The target is a bacterial CYTH domain-containing protein.

Target sequence: MSTNLEIEYKSLLSLAEYDQLKKLFTHVTPVRQTNHYLDSKDFKLRKKKLALRIRTFDKSAEMTLKVPQEVGNIEYNIDLSLEEAQQLLGERNIVCGETDLSEICELLTARDINLEEITLIGSLTTIRYEQHLPIGLAALDKNDYLGHTDYELELEVDDSKQGKKDFFDFLDKNRVEYRFSKSKVVRFLDCLRHLRK

Starting minibinder sequence: GKYRLAERELTEEEAAEYEAIKARLSKRLWGIGAGELLEGLADRFRRKRPDSEEELRAAMRRFLDEFEDITDELKDQIVDFFAQFIEEDQ

Structure prediction before any mutation:
Amino acid sequence: MSTNLEIEYKSLLSLAEYDQLKKLFTHVTPVRQTNHYLDSKDFKLRKKKLALRIRTFDKSAEMTLKVPQEVGNIEYNIDLSLEEAQQLLGERNIVCGETDLSEICELLTARDINLEEITLIGSLTTIRYEQHLPIGLAALDKNDYLGHTDYELELEVDDSKQGKKDFFDFLDKNRVEYRFSKSKVVRFLDCLRHLRK
Amino acid sequence: GKYRLAERELTEEEAAEYEAIKARLSKRLWGIGAGELLEGLADRFRRKRPDSEEELRAAMRRFLDEFEDITDELKDQIVDFFAQFIEEDQ
């Protein structure tokens, strides 16, 4: 299990803004990834502002628990094979063993999460163009989930104050109007809630 | 555009009002930090330059209208709070 502090700034994009920004990523090969979100049916992780996912790529996967901080999020990451990911996603609940999964299970249990309640809630697929810019790691995302599509720019930064300034300067330079972007998991769950009403 | 939100320190009274708004907003938001949303609004409108105070107020309201869990009354309270910081560029 690896641990990382993620500090990022995000904006939703119109399709026109997405197409415009994509011109800056013409040298980048996009990656298809799918976030498989895990929560209880009554969204206990979401209510604690936690996010648990298995992300799958063409030939690899990872499990991530995101824990909010005063600044940014701590990410707890476990590498998975596609076979391991498919097994976990096919199970009724999370099975903790003597593996790296036990560390994630301990973190959840310490936060009063009943692991028997944690199940696959649904999935969000992203086409991501990612590159290192002088200001940070930029990701240009097209997201598809629950019959909806949205577009997003993310910038992962080393310093929150300078990173915020750089992010808004980047938006201005590229004529992108800032729109507050909820996290992918929050947008997914909000959409899921509306479909079930 | 000639109008924007000023970037200045809050008075003691403004800080108390801001914290009260954050508390109310926190009870309405599902999975979003109240501070993150308010800071996002402020960040946008420190840089946006509408031609009138009315346009700036309307733009702030449209920003908030994307959040269905916030009541109309609370949206108006938030806009009224930030309107105290509207200034004309020199």

However plausible they seem, all structures and binding effects described here are computed predictions, not measurements.

## Candidate 1: D43E

D43E, in binder helix 2, leaves predicted binding about the same. Aspartate forms a salt bridge with target K164 and rests against F168. The longer glutamate keeps both contacts and reaches target Y178, to no evident benefit. The starting design remains the parent, the design on which the next mutation is made.

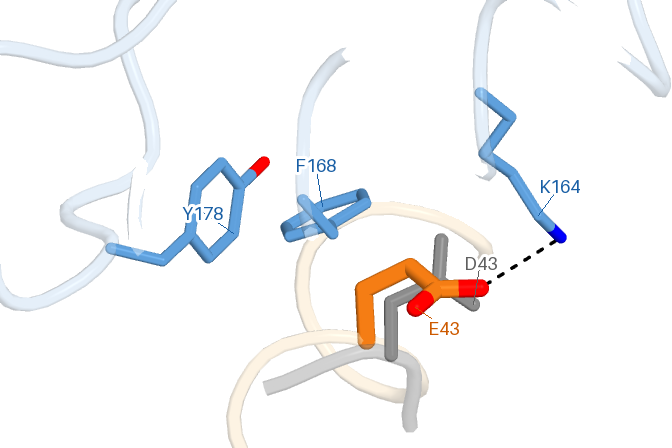
D43E with target K164, F168 and Y178, showing the old side chain in gray, the new one in orange and target residues in blue. Each close-up shows one of several predicted models, with close polar atoms joined by dashes; the text follows the consensus of the predictions, so the two can differ.

## Candidate 2: G40S

With G40S, in helix 2, the design is predicted to bind more weakly than the parent. Glycine grazes target Y178, and the serine variant cannot be placed reliably. The helix may approach the target too closely here to fit even a small side chain.

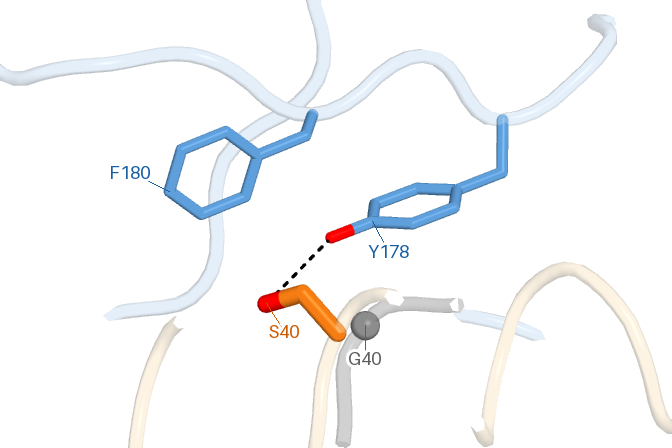
G40S with target Y178 and F180.

## Candidate 3: R47K

R47K, also in helix 2, gives a much poorer predicted binder. Arginine lies against target F168 and pairs with D172, whereas the lysine variant's pose is uncertain. Because the charge is preserved, arginine's reach or flat guanidinium group probably matters.

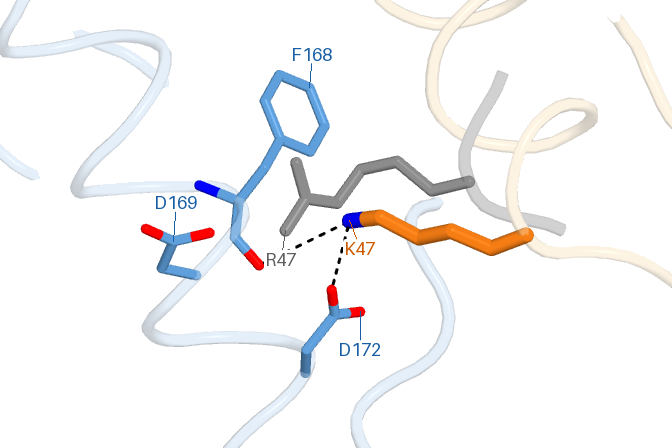
R47K beside target F168, D169 and D172.

## Candidate 4: L37R

The helix 2 mutant L37R is predicted to bind far worse. Leucine only brushes target F180, and arginine yields no dependable complex. A long, charged side chain may be hard to accommodate beside that nonpolar ring.

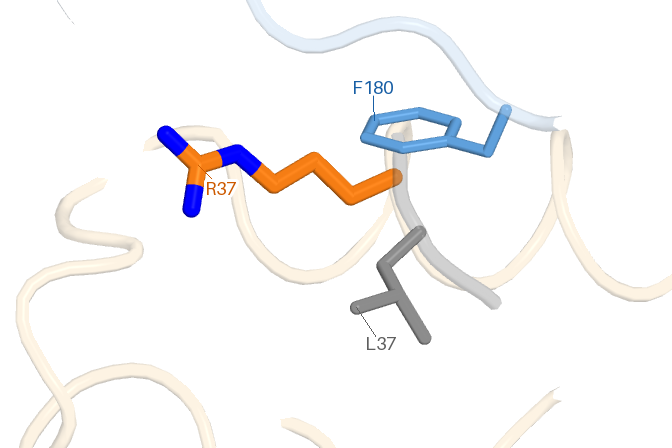
L37R laid onto the parent's pose, with target F180.

## Candidate 5: D43T

D43T makes the design a poorer predicted binder, with no well-defined pose. Threonine cannot replace aspartate's salt bridge to target K164, and its branched side chain is less suited to a helix. Since glutamate is tolerated, the negative charge seems the useful feature.

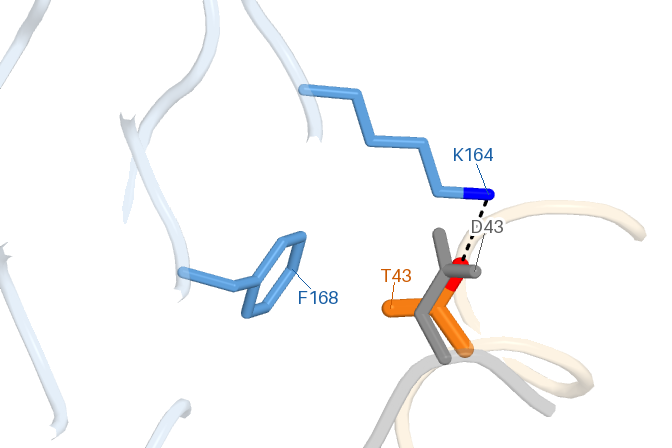
D43T with target K164 and F168.

## Candidate 6: G40Q

The G40Q candidate is predicted to bind much more weakly. Glutamine adds a long polar side chain where glycine just meets target Y178. Its contacts are uncertain, but a larger penalty than serine's fits a shortage of space.

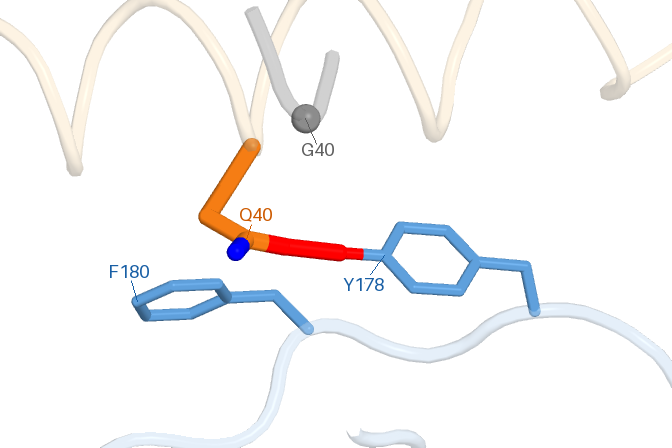
G40Q near target Y178 and F180.

## Candidate 7: G40W

G40W produces a far poorer predicted binder that lacks a reliable pose. Tryptophan could in principle stack with target Y178, yet small polar, long polar and aromatic replacements all lose to glycine. This suggests that the position needs the absence of a side chain.

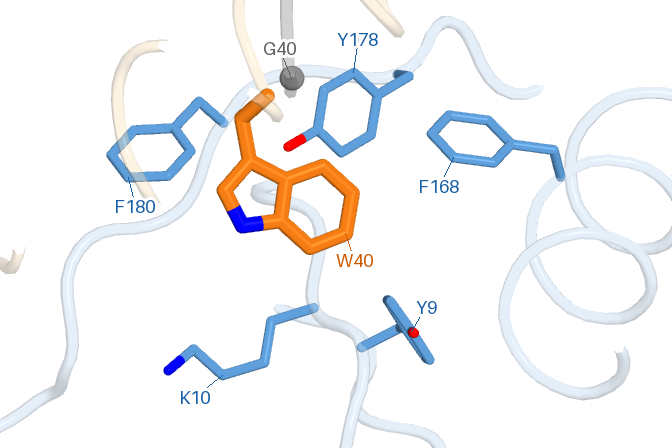
G40W among target Y9, K10, F168, Y178 and F180.

## Candidate 8: G31Y

With G31Y, in a binder loop, predicted binding is essentially unchanged. Glycine lightly touches target R46, K49 and V186. Tyrosine lies against target R46, V186, D190 and R193, hydrogen bonding to the last two and, through its backbone, to R46. Neighboring binder W30 loses contact with target L189, which may offset these gains. The mutation is not kept.

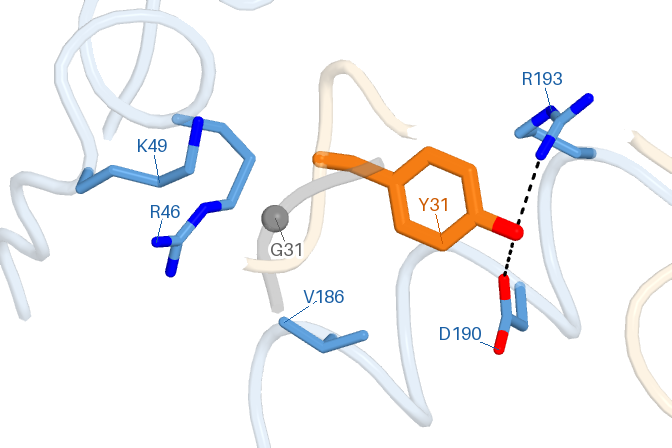
G31Y with target R46, K49, V186, D190 and R193.

## Candidate 9: E36L

The design carrying E36L, in helix 2, is predicted to bind much worse. Glutamate rests against target F180, and the leucine variant has no trustworthy placement. Leucine would ordinarily suit an aromatic neighbor, so the contacts do not explain the loss.

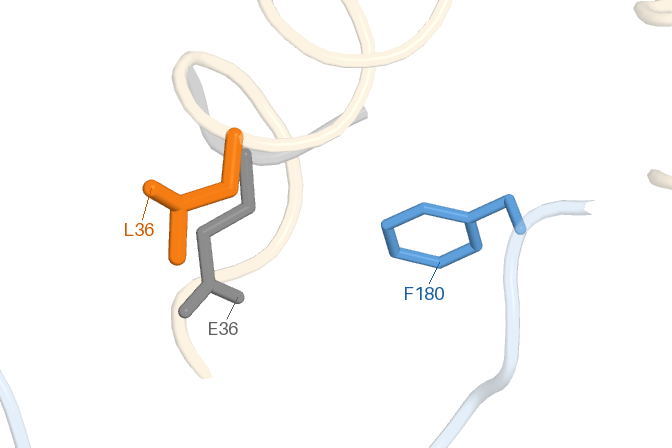
E36L superimposed on the parent's pose, beside target F180.

## Candidate 10: I32E

With the loop mutation I32E, the design is predicted to bind much more tightly, and it becomes the new parent. Isoleucine sits against target F180 and K182. Glutamate instead forms a salt bridge with target R46, hydrogen bonds to S183 and contacts V186, so its carboxylate appears to use polar partners that isoleucine cannot.

The binder also shifts: its W30 gains a hydrogen bond to target D190, its L37 settles against target F180, and its F63 moves from target F180 to Y178. These rearrangements may contribute to the gain.

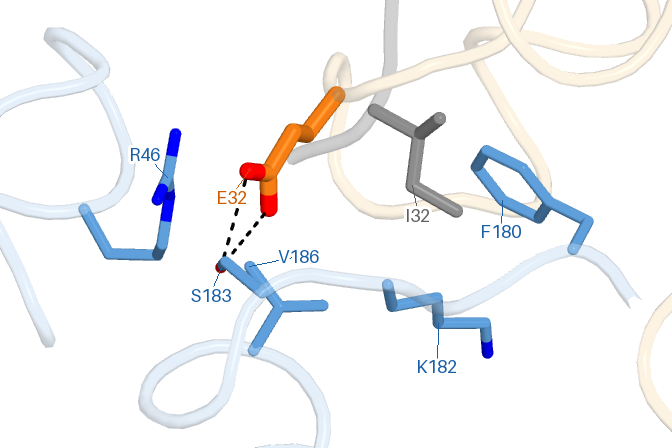
I32E with target R46, F180, K182, S183 and V186.

## Candidate 11: G31A

Adding G31A to the I32E parent gives a poorer predicted binder. Alanine makes fuller contact with target K49 than glycine does, and binder E32 gains a hydrogen bond to the target S183 backbone. Binder E66, however, stops packing against target R179, a possible cause of the loss. Size alone is an unlikely explanation, since the earlier parent tolerates tyrosine here.

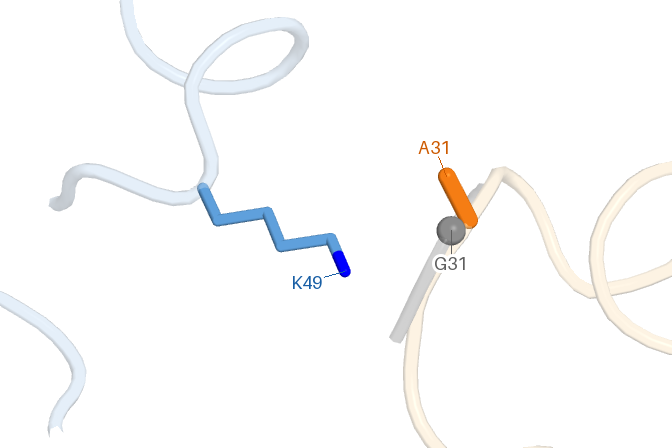
G31A next to target K49.

## Candidate 12: E66Q

The helix 3 mutant E66Q is predicted to bind far more weakly. Glutamate lies along target R179 and forms a salt bridge with it, while the glutamine variant cannot be positioned with confidence. The two side chains are similar in size, which points to the lost charge.

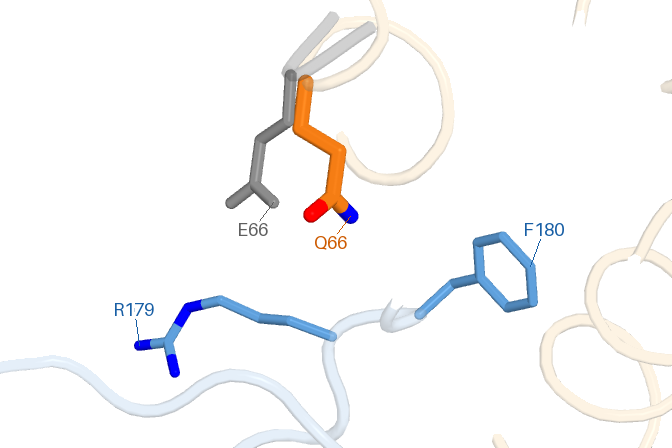
E66Q with target R179 and F180.

## Candidate 13: D69H

D69H, in a binder loop, yields a much poorer predicted binder with an uncertain pose. Aspartate sits near target D190, so removing its charge might have relieved repulsion. That contact does not account for the result.

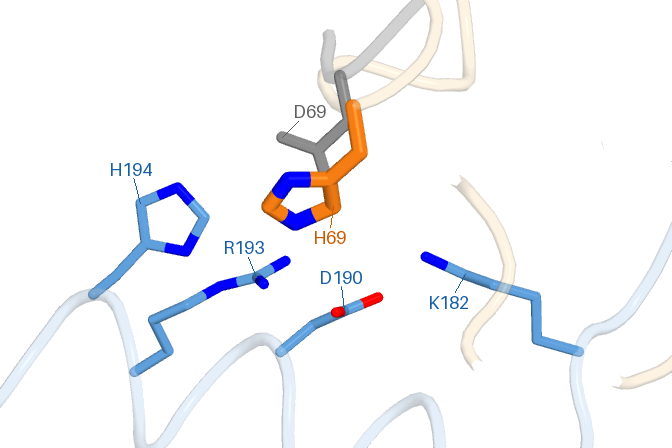
D69H near target K182, D190, R193 and H194.

## Candidate 14: L29Q

The loop mutant L29Q is predicted to bind far worse. Leucine makes only glancing contact with target K182 and V186, and no reliable complex emerges with glutamine. Such light contacts hardly explain the penalty, although leucine may help to shape the binder loop.

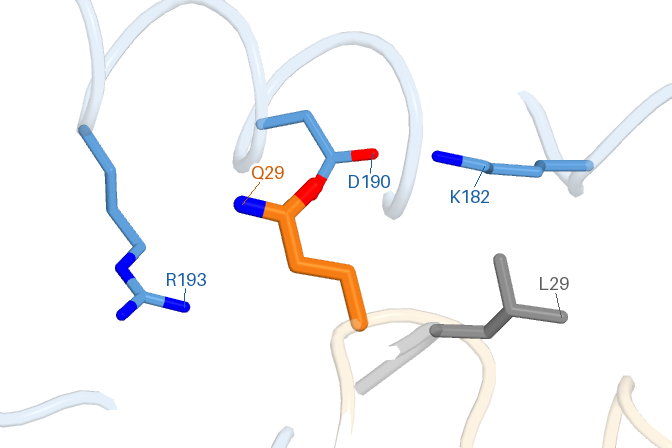
L29Q laid onto the parent's pose, with target K182, D190 and R193.

## Candidate 15: L37F

With L37F, the design is predicted to bind more weakly. Phenylalanine keeps leucine's contact with target F180, but binder E36, R44 and E66 lose their packing against target F180, E177 and R179, respectively. The larger ring may disturb the surrounding fit.

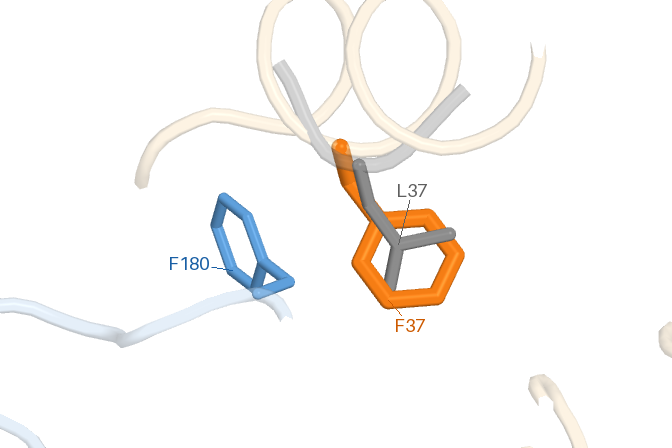
L37F beside target F180.

## Candidate 16: L37K

L37K results in a far poorer predicted binder. Leucine's nonpolar contact with target F180 gives way to a poorly defined complex. Lysine, like arginine, costs more than phenylalanine, suggesting that positive charge is more harmful here than bulk.

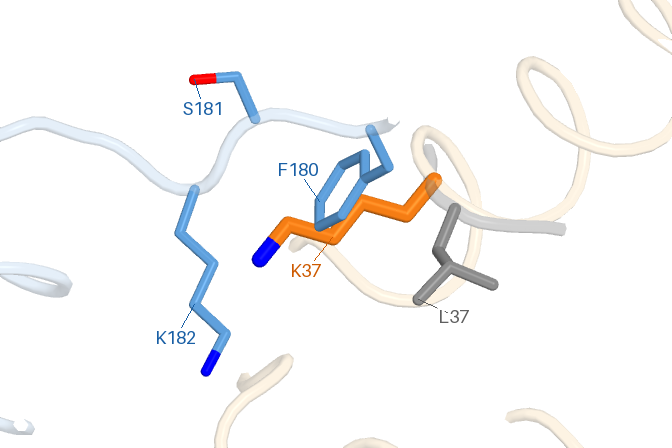
L37K superimposed on the parent's pose, with target F180, S181 and K182.

## Candidate 17: R44Q

The helix 2 mutant R44Q is predicted to bind better, and the mutation is kept. Arginine contacts target E177 and Y178, with a salt bridge to the first and a hydrogen bond to the backbone of the second. Glutamine stays against Y178 but hydrogen bonds to the target F180 backbone.

The binder shifts again. Its G31 backbone now hydrogen bonds to target R46, and its E32 trades the R46 salt bridge for contact with target K182 and a hydrogen bond to the S183 backbone. Binder E36 and L37 no longer pack against target F180. The shorter, neutral side chain may permit a fit whose hydrogen bonds outweigh these losses.

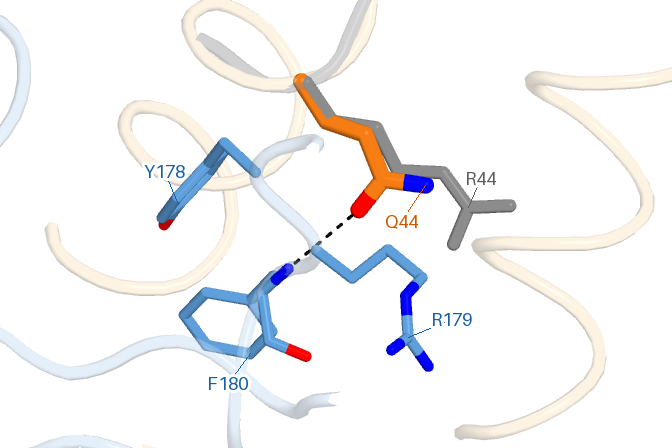
R44Q with the old binder laid onto the new pose, showing target Y178, R179 and F180.

## Final design

The best design combines I32E and R44Q and is predicted to bind far better than the starting design, with a confidently modelled interface.

Final sequence: GKYRLAERELTEEEAAEYEAIKARLSKRLWGEGAGELLEGLADQFRRKRPDSEEELRAAMRRFLDEFEDITDELKDQIVDFFAQFIEEDQ

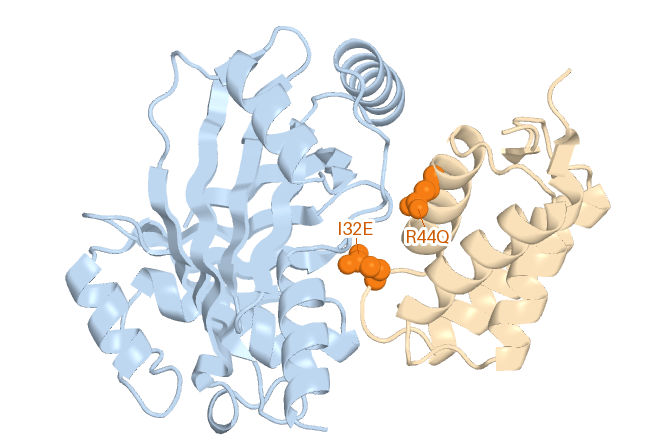
The final complex, with the target in pale blue, the binder in pale orange and the side chains changed by I32E and R44Q as orange spheres.

## What the target wants from a binder

The predictions favor a binder that covers the target's aromatic residues and hydrogen bonds to the nearby backbone. Binder W30 lies against target F43, R46, K47, L189 and R193, while binder F63 and F67 cover target F180, although these three binder positions are untested. Glutamate is favored at binder position 32 and glutamine at 44, where they reach the backbone of target S183 and F180, respectively.

Along helix 2, the predictions favor glycine at 40, an acidic residue at 43 facing target K164, and arginine at 47 against target F168. They also favor keeping binder L29, E36, L37, E66 and D69, though these were tested before the final shift and their contacts do not always explain their value. They disfavor side chains at 40, positive charge or extra bulk at 37, and the seemingly conservative R47K and E66Q. Extra contacts alone, as at binder position 31, do not ensure tighter predicted binding.